User: How does an antibody grip a small zinc finger whose surface mixes exposed aromatic rings with polar loops and charged side chains? The target is a GRF-type zinc finger from Anthemideae, and the binder is an Fv.

Target: MVVCACGRTAIIRTSWSNYNPGRRFYSCPITGSDCPFIDWFDPPMCQRAVAIIPGLLRGRNNLEHQLREMEQERARIRRRMM

Starting Fv: VH: DVQLVESGGGLVQPGGSLRLSCTVSGITYYNDEMTWVRQAPGKGLEYIGYITTEGSAYYADSVKGRFTISKDTSKNTVYLQMNSLRAEDTAVYYCARTLMDINALGLWGQGTLVTVSS VL: DIQMTQSPSTLSASVGDRVTITCQSSQNIYGNNYLSWYQQKPGKAPKLLIYWASNLKSGVPSRFSGSGSGTEFTLTISSLQPDDFATYYCAGEGYSPSLTFGQGTKLEIK

A model of the two together, with the target as the first chain:
């Protein structure tokens, strides 16, 4: 059992930094915690993955954002038609 | 509690060199992703460089070739070696911990002043 | 590299006012959620307020909020307190592995 410096049981999170995109690590369960880094769950990224993953994540996130906006507009229109 | 303390700032002549240290206290072993940020007097914040947990370092174009970031995990310390210093390098230099899960700078040191003047 | 432009550069306001600061990026912020806001008081290090455009860092008062997506983002203080007079910076990251700060917005007492 991996334990954070704060005493909480660690969970596995994904890094979204440019040099470790998609690499999983043991993290404090509190998002954005100032607790120190514990350790990597995954081995080091190959250079090819580092080169292409950030662009793919940006594209996916933009599409998800666009879908969320479309769903909100649909809900607004439905409320007006009631 | 974990604290970041910068040291090594001071007055240096143009063309000179200076090494800053960022020492981490309150923890037995420290190996985080760390960012250096500087702030010229009366000006905004400027990214300088970044070091990974494995020790790979990356730099802003303004300092590339002149500055080197390294670490010594046995001393819980990250270093910023500054060479070929110019007047425009005059600034308060901060180290900050990169929070990888949210990709933002969480814990900051209080800074150390570097003055480059004849 | 991405460019970050804040407006206004200086803002004068009174305690109790609602204030809004805008940040515009030259390209889509990395995943729209990789924009952050920092507060800095004179002689002190910056402090993280908002991450992922709209999420409050632990310990930040609820009167602070962030919104926006794509290239335009805002920081709002709903009821200004004396402790809030400071300089505010947005920060974002494009494809390049370098963080870019806006030029800052100084919030002054009126």
């Amino acid at each position: 059992m991996v334990v954070c410096a704060c005493g909480r049981t660690a969970i596995i999170r994904t890094s979204w930094s440019n040099y470790n995109p998609g690499r999983r690590f043991y993290s404090c369960p509190i998002t954005g915690s100032d607790c120190p880094f514990i350790d990597w769950f995954d081995p080091p990224m190959c250079q090819r993955a580092v080169a292409i993953i950030p662009g793919l994540l940006r594209g996916r996130n933009n599409l998800e954002h666009q879908l969320r906006e479309m769903e909100q507009e649909r809900a607004r229109i439905r409320r007006r038609m009631m | 509690d974990v604290q970041l303390v910068e040291s090594g700032g001071g007055l240096v002549q143009p063309g000179g060199s200076l090494r800053l240290s960022c020492t981490v206290s309150g923890i037995t072993y420290y190996n985080d992703e760390m960012t250096w940020v500087r702030q010229a007097p009366g000006k905004g914040l400027e990214y300088i460089g970044y070091i990974t947990t494995e020790g790979s370092a990356y730099y802003a174009d303004s300092v590339k070739g002149r500055f080197t970031i390294s670490k010594d995990t046995s001393k819980n310390t990250v270093y910023l070696q500054m060479n070929s210093l110019r007047a425009e390098d005059t600034a308060v230099y901060y180290c900050a911990r990169t929070l990888m899960d949210i990709n933002a700078l969480g814990l900051w040191g209080q800074g150390t002043l570097v003055t480059v003047s004849s | 590299d991405i460019q970050m432009t804040q407006s206004p550069s200086t803002l004068s306001a009174s305690v109790g006012d609602r204030v809004t600061i805008t940040c515009q990026s030259s390209q889509n912020i990395y995943g729209n959620n990789y924009l952050s806001w920092y507060q800095q008081k004179p002689g002190k290090a910056p402090k993280l307020l908002i991450y992922w455009a709209s999420n409050l860092k632990s310990g930040v008062p609820s009167r602070f909020s962030g919104s926006g997506s794509g290239t335009e983002f805002t920081l709002t203080i709903s009821s200004l307190q004396p402790d809030d007079f400071a300089t505010y910076y947005c920060a974002g990251e494009g494809y390049s592995p370098s963080l870019t700060f806006g030029q800052g917005t100084k919030l002054e007492i009126k």

Model: It has to cover those rings while finding partners for the polar groups it shields from water. All structures here are models, and any gain, loss or tie in binding is a computed verdict, not a measurement. Numbering runs sequentially along each chain, HC for heavy and LC for light. Each mutant is compared with the template, the best design up to that point.

User: HC E33, in CDR-H1, hydrogen-bonds to target N20. What does E33D do?

Model: Predicted affinity rises, and this mutant becomes the template. The aspartate gives up the N20 bond and only grazes target S17, so the contacts do not explain the gain. Possibly a shorter acid is easier to accommodate here.

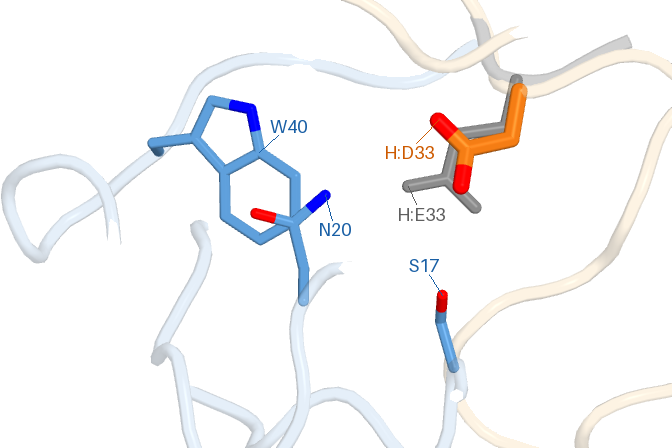
HC E33D near target S17, N20 and W40, with the old side chain gray, the new one orange and target residues blue. Dashes in these pictures mark polar contacts in a single prediction; the description keeps to bonds found in a majority of the models.

User: In CDR-H2, HC T52 rests against target Y19. How does T52Y fare?

Model: It ranks lower. The tyrosine contacts target Y19 and N20 and hydrogen-bonds to the Y19 backbone, but HC E54 loses its bond to target W40, and HC Y30 leaves target P36. The ring may win its contacts by disturbing others.

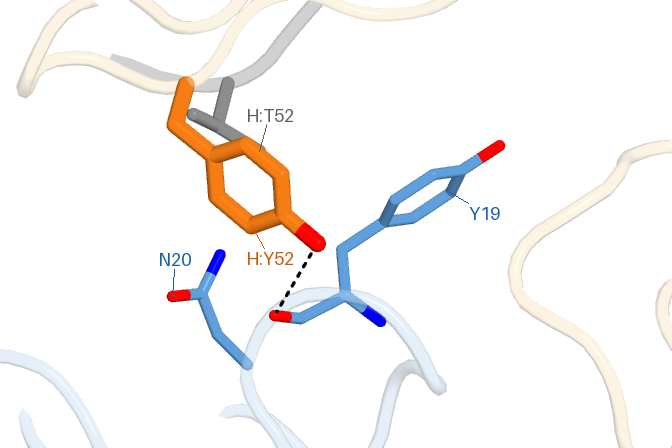
HC T52Y beside target Y19 and N20.

User: The template's HC D33 just brushes target S17. What about D33Y?

Model: Predicted affinity falls, so the aspartate stays. Tyrosine bonds to target N20 and lies against W40, while HC L99 and LC Y30 lose contacts with target G32 and R58. Both glutamate and tyrosine reach N20 yet trail aspartate, which suggests that compactness matters more than that bond.

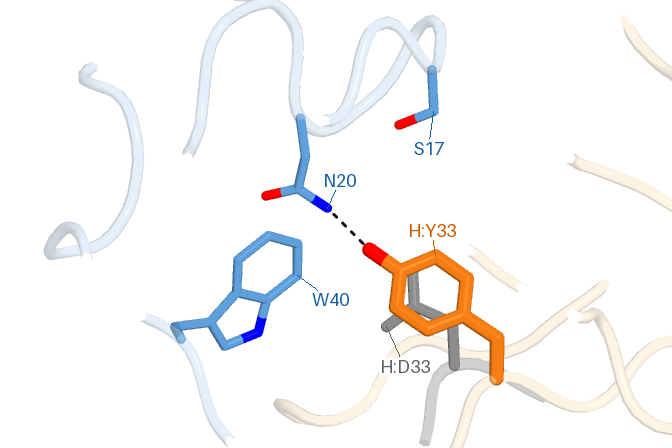
HC D33Y with target S17, N20 and W40.

User: HC E54, in CDR-H2, forms a salt bridge with target R23 and a hydrogen bond with W40. What happens with E54D?

Model: The mutant ranks about level, and the template is unchanged. The shorter acid still pairs with R23 but drops the W40 bond. The charge pair seems to be the more useful of the two.

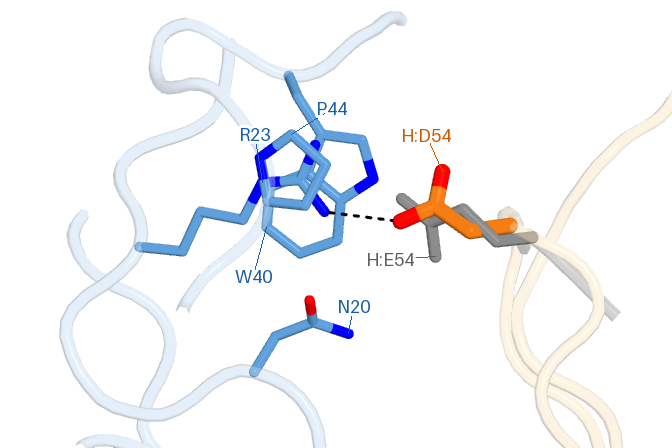
HC E54D among target N20, R23, W40 and P44.

User: HC T28, in CDR-H1, has no lasting contact with the target. Does T28S matter?

Model: Predicted affinity holds steady. Serine does not engage the target either, so the missing methyl group probably has little to do with the interface.

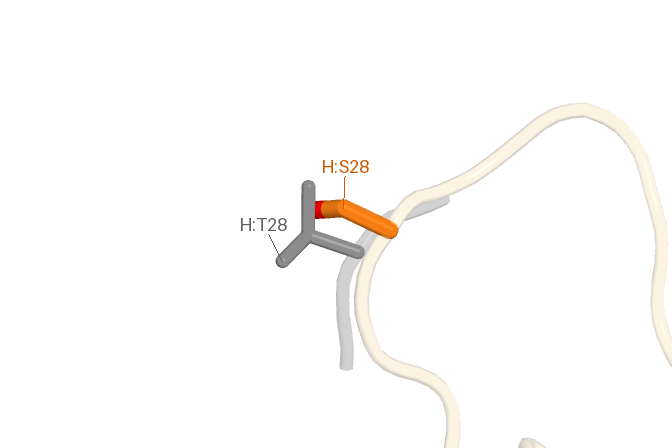
HC T28S, with no target residue near enough to be drawn.

User: Its neighbor HC I27 leans on target P36. And I27V?

Model: The ranking hardly moves. Valine, a carbon shorter, only skims the proline, while LC Y30 and LC Y95 gain contacts with target N61 and R58. Either the close fit to P36 is worth little or those gains offset it.

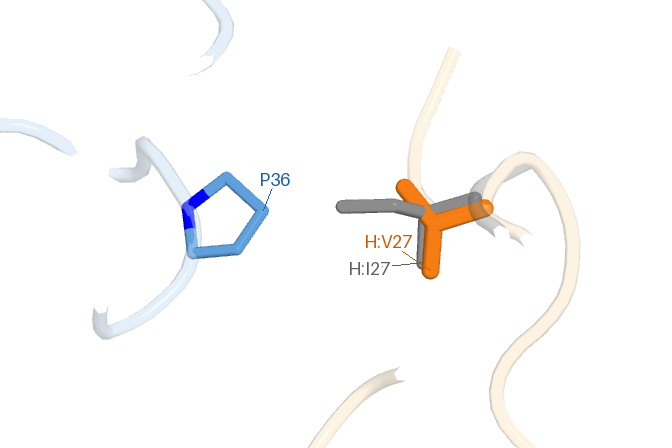
HC I27V next to target P36.

User: HC D32, also in CDR-H1, touches target F37 and hydrogen-bonds to its backbone. What comes of D32V?

Model: Predicted affinity is about the same. Valine cannot make that bond but keeps the F37 contact, as suits a nonpolar side chain. HC Y30 and the backbone of HC L107 pick up bonds to target D34, which may compensate.

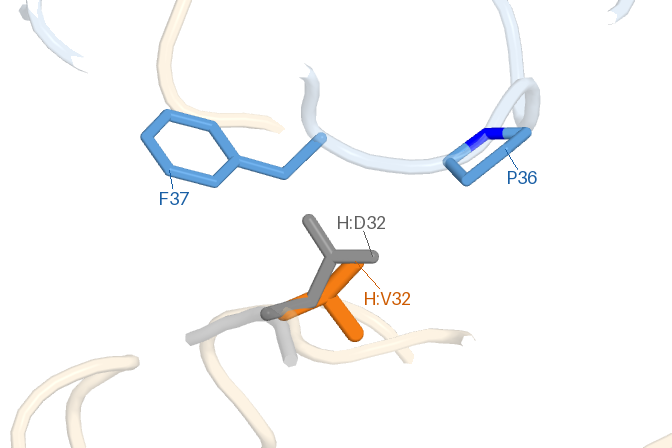
HC D32V with target P36 and F37.

User: HC R97, in CDR-H3, bonds to the backbone of target S33, D34 and C35 and lies against P36. How does R97Y do?

Model: It ranks far lower. The complex cannot be modelled with confidence, so there are no reliable new contacts to describe. One possibility is that a broad, rigid ring does not fit where the flexible arginine meets this loop.

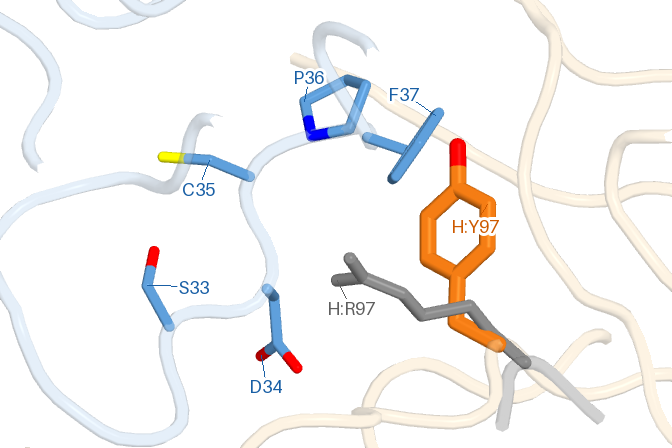
HC R97Y with the target stretch from S33 to F37.

User: Also in CDR-H3, HC M100 sits against target F25, F37 and W40, and makes a backbone-to-backbone bond with W16. What about M100A?

Model: There is no clear change in predicted affinity. Alanine still touches F25 and F37 but loses W40 and the W16 bond. The binder also shifts, with new bonds from HC D33 to target N20 and from HC Y47 to target Y19. That rearrangement may mask the cost of trimming the methionine.

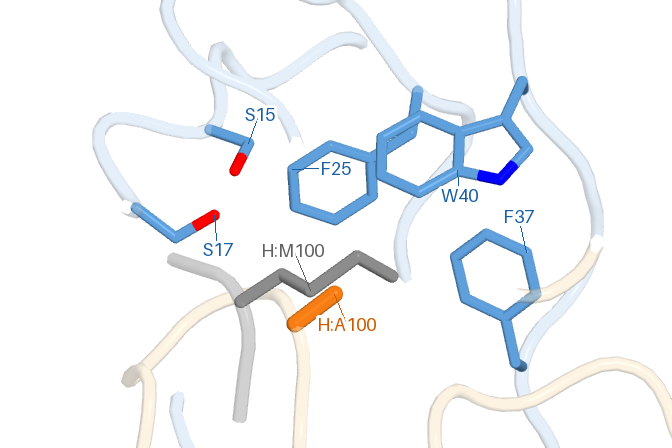
HC M100A with target S15, S17, F25, F37 and W40.

User: Next door, HC L99 contacts target G32. What does L99K bring?

Model: Predicted affinity is lower. Lysine keeps the G32 contact and bonds to the backbone of target S33, while HC R97 loses its own S33 bond and its contact with P36. Placing a positive charge near that arginine, and partly out of water, may cost more than the new bond returns.

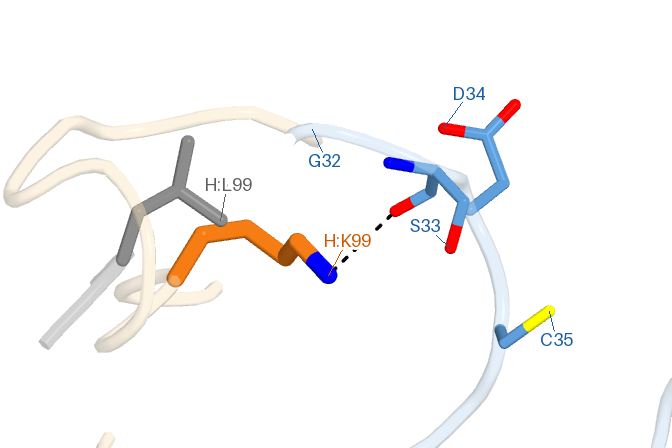
HC L99K along target G32, S33, D34 and C35.

User: Back at HC R97, with its bonds to the target's S33 to C35 backbone and its P36 contact, how does R97S compare?

Model: It ranks about even with the template, although serine makes no persistent target contact. The arginine's bonds therefore look dispensable, perhaps because they only repay the cost of taking its charge out of water. This also suggests that tyrosine's problem is its shape rather than the loss of those bonds.

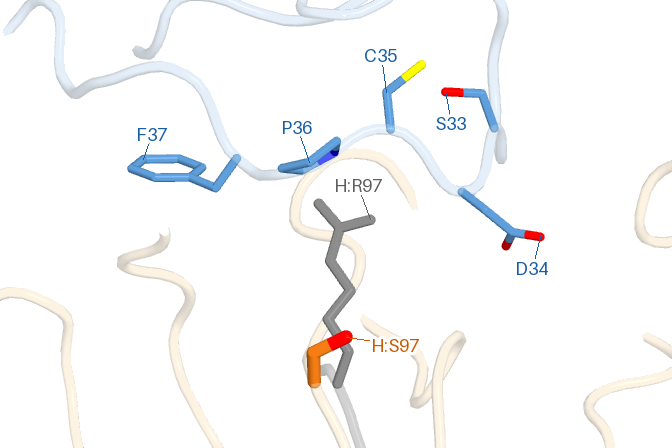
HC R97S with target S33, D34, C35, P36 and F37.

User: HC I102, further along CDR-H3, also meets target G32. What is the result of I102M?

Model: This mutant ranks lower. Methionine still touches G32, but HC L99 no longer does, and LC Y30 trades target R58 and N62 for W16, S17 and N18. Glycine leaves the target backbone exposed, and a compact, branched side chain may seat against it better than a long, flexible one.

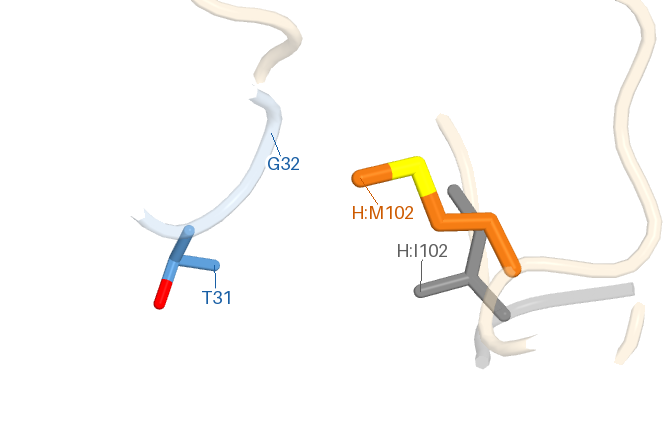
HC I102M beside target T31 and G32.

User: HC M100 still has its contacts with target F25, F37 and W40 and its backbone bond to W16. What happens with M100Q?

Model: Predicted affinity is higher, and this becomes the new template, carrying HC E33D+M100Q. Glutamine keeps the aromatic contacts and the backbone bond, and adds hydrogen bonds to target S15 and S17. HC D33 also gains a bond to target N20, while HC E54 exchanges its W40 bond for contact with target P44. The likely advantage is that glutamine has about methionine's reach but ends in an amide, which suits an aromatic patch bordered by serines. Neither methionine nor alanine can offer that.

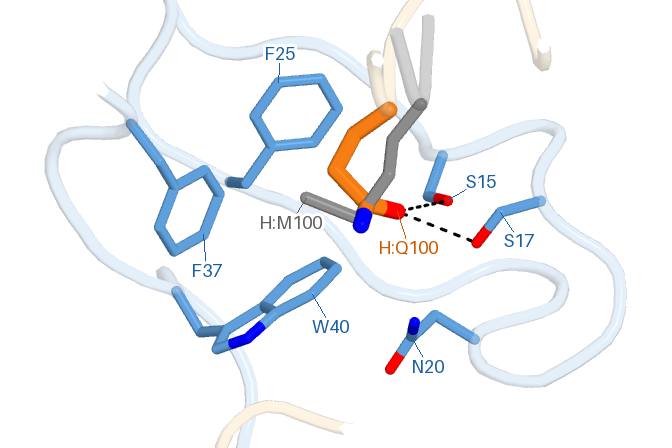
HC M100Q among target S15, S17, N20, F25, F37 and W40.

User: In CDR-L1, LC Y30 lies against R58 and N62 on the target helix. What does Y30G do?

Model: Predicted affinity stays about where it is. Glycine has only a faint contact with R58, so the ring appears to add little. HC Q100 also loses its bonds to both target serines in this model, a reason not to credit the glutamine's gain entirely to them.

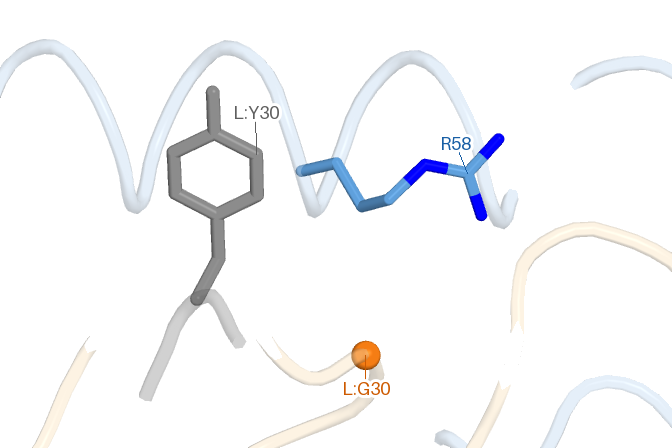
LC Y30G near target R58, with the old binder superimposed on the new pose.

User: LC Y51, a framework residue, touches target T31. And Y51F?

Model: The two rank about equally, so tyrosine stays. Phenylalanine keeps the T31 contact, which implies that the hydroxyl is not needed for it.

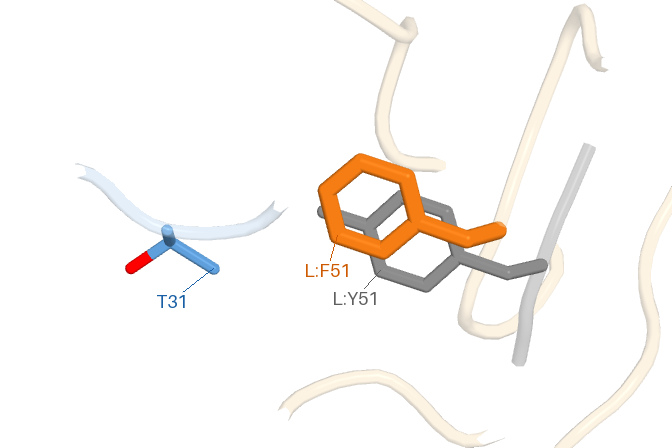
LC Y51F against target T31.

User: In the current template, HC E54 pairs with target R23 and touches P44. How does E54F fare?

Model: Predicted affinity falls sharply. Phenylalanine keeps the P44 contact but cannot form the salt bridge, and neighboring HC T53 loses its hold on target W40. Since aspartate is tolerated here on the earlier template, the lost charge is a likely cause, though the ring's bulk may contribute.

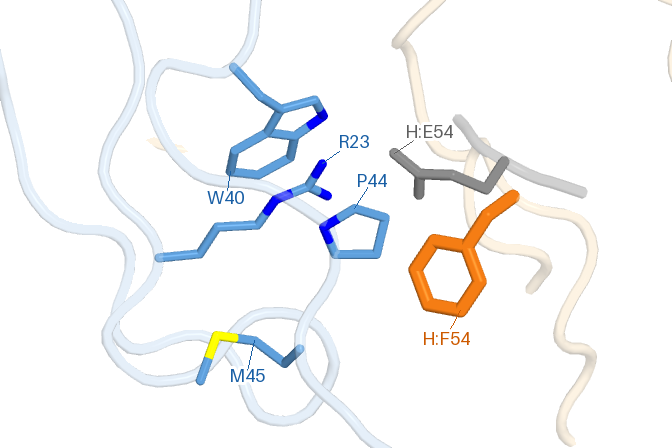
HC E54F with target R23, W40, P44 and M45.

User: Which design is best overall?

Model: It is the one carrying HC E33D+M100Q. It ranks far higher than the starting Fv, and its interface is predicted with moderate confidence.

Final Fv: VH: DVQLVESGGGLVQPGGSLRLSCTVSGITYYNDDMTWVRQAPGKGLEYIGYITTEGSAYYADSVKGRFTISKDTSKNTVYLQMNSLRAEDTAVYYCARTLQDINALGLWGQGTLVTVSS VL: DIQMTQSPSTLSASVGDRVTITCQSSQNIYGNNYLSWYQQKPGKAPKLLIYWASNLKSGVPSRFSGSGSGTEFTLTISSLQPDDFATYYCAGEGYSPSLTFGQGTKLEIK

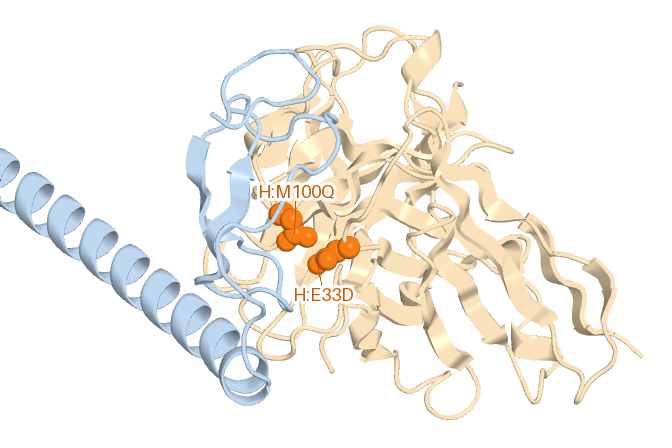
The whole final complex, with the target pale blue, the binder pale orange and the side chains that differ from the start as orange spheres.

User: So what does this target want from a binder?

Model: The predictions favor an interface led by the heavy chain. At HC 100, they favor glutamine, long enough to lie against target F25, F37 and W40 and polar enough to meet S15 and S17. At HC 54, they favor an acid of either length facing target R23. Compact side chains do best among those tried at HC 33 and HC 52, aspartate and threonine respectively, and the branched, nonpolar HC L99 and I102 suit target G32.

There is room for variation at HC 27, 28 and 32 and at LC 30 and 51, and HC 97 accepts serine as well as arginine, though these changes are only tested singly. The predictions argue against lysine at HC 99, methionine at HC 102, and aromatic rings at HC 33, 52, 54 and 97, most strongly at the last two. Extra contacts from a larger side chain do not by themselves raise predicted affinity here, so check what the neighboring residues give up.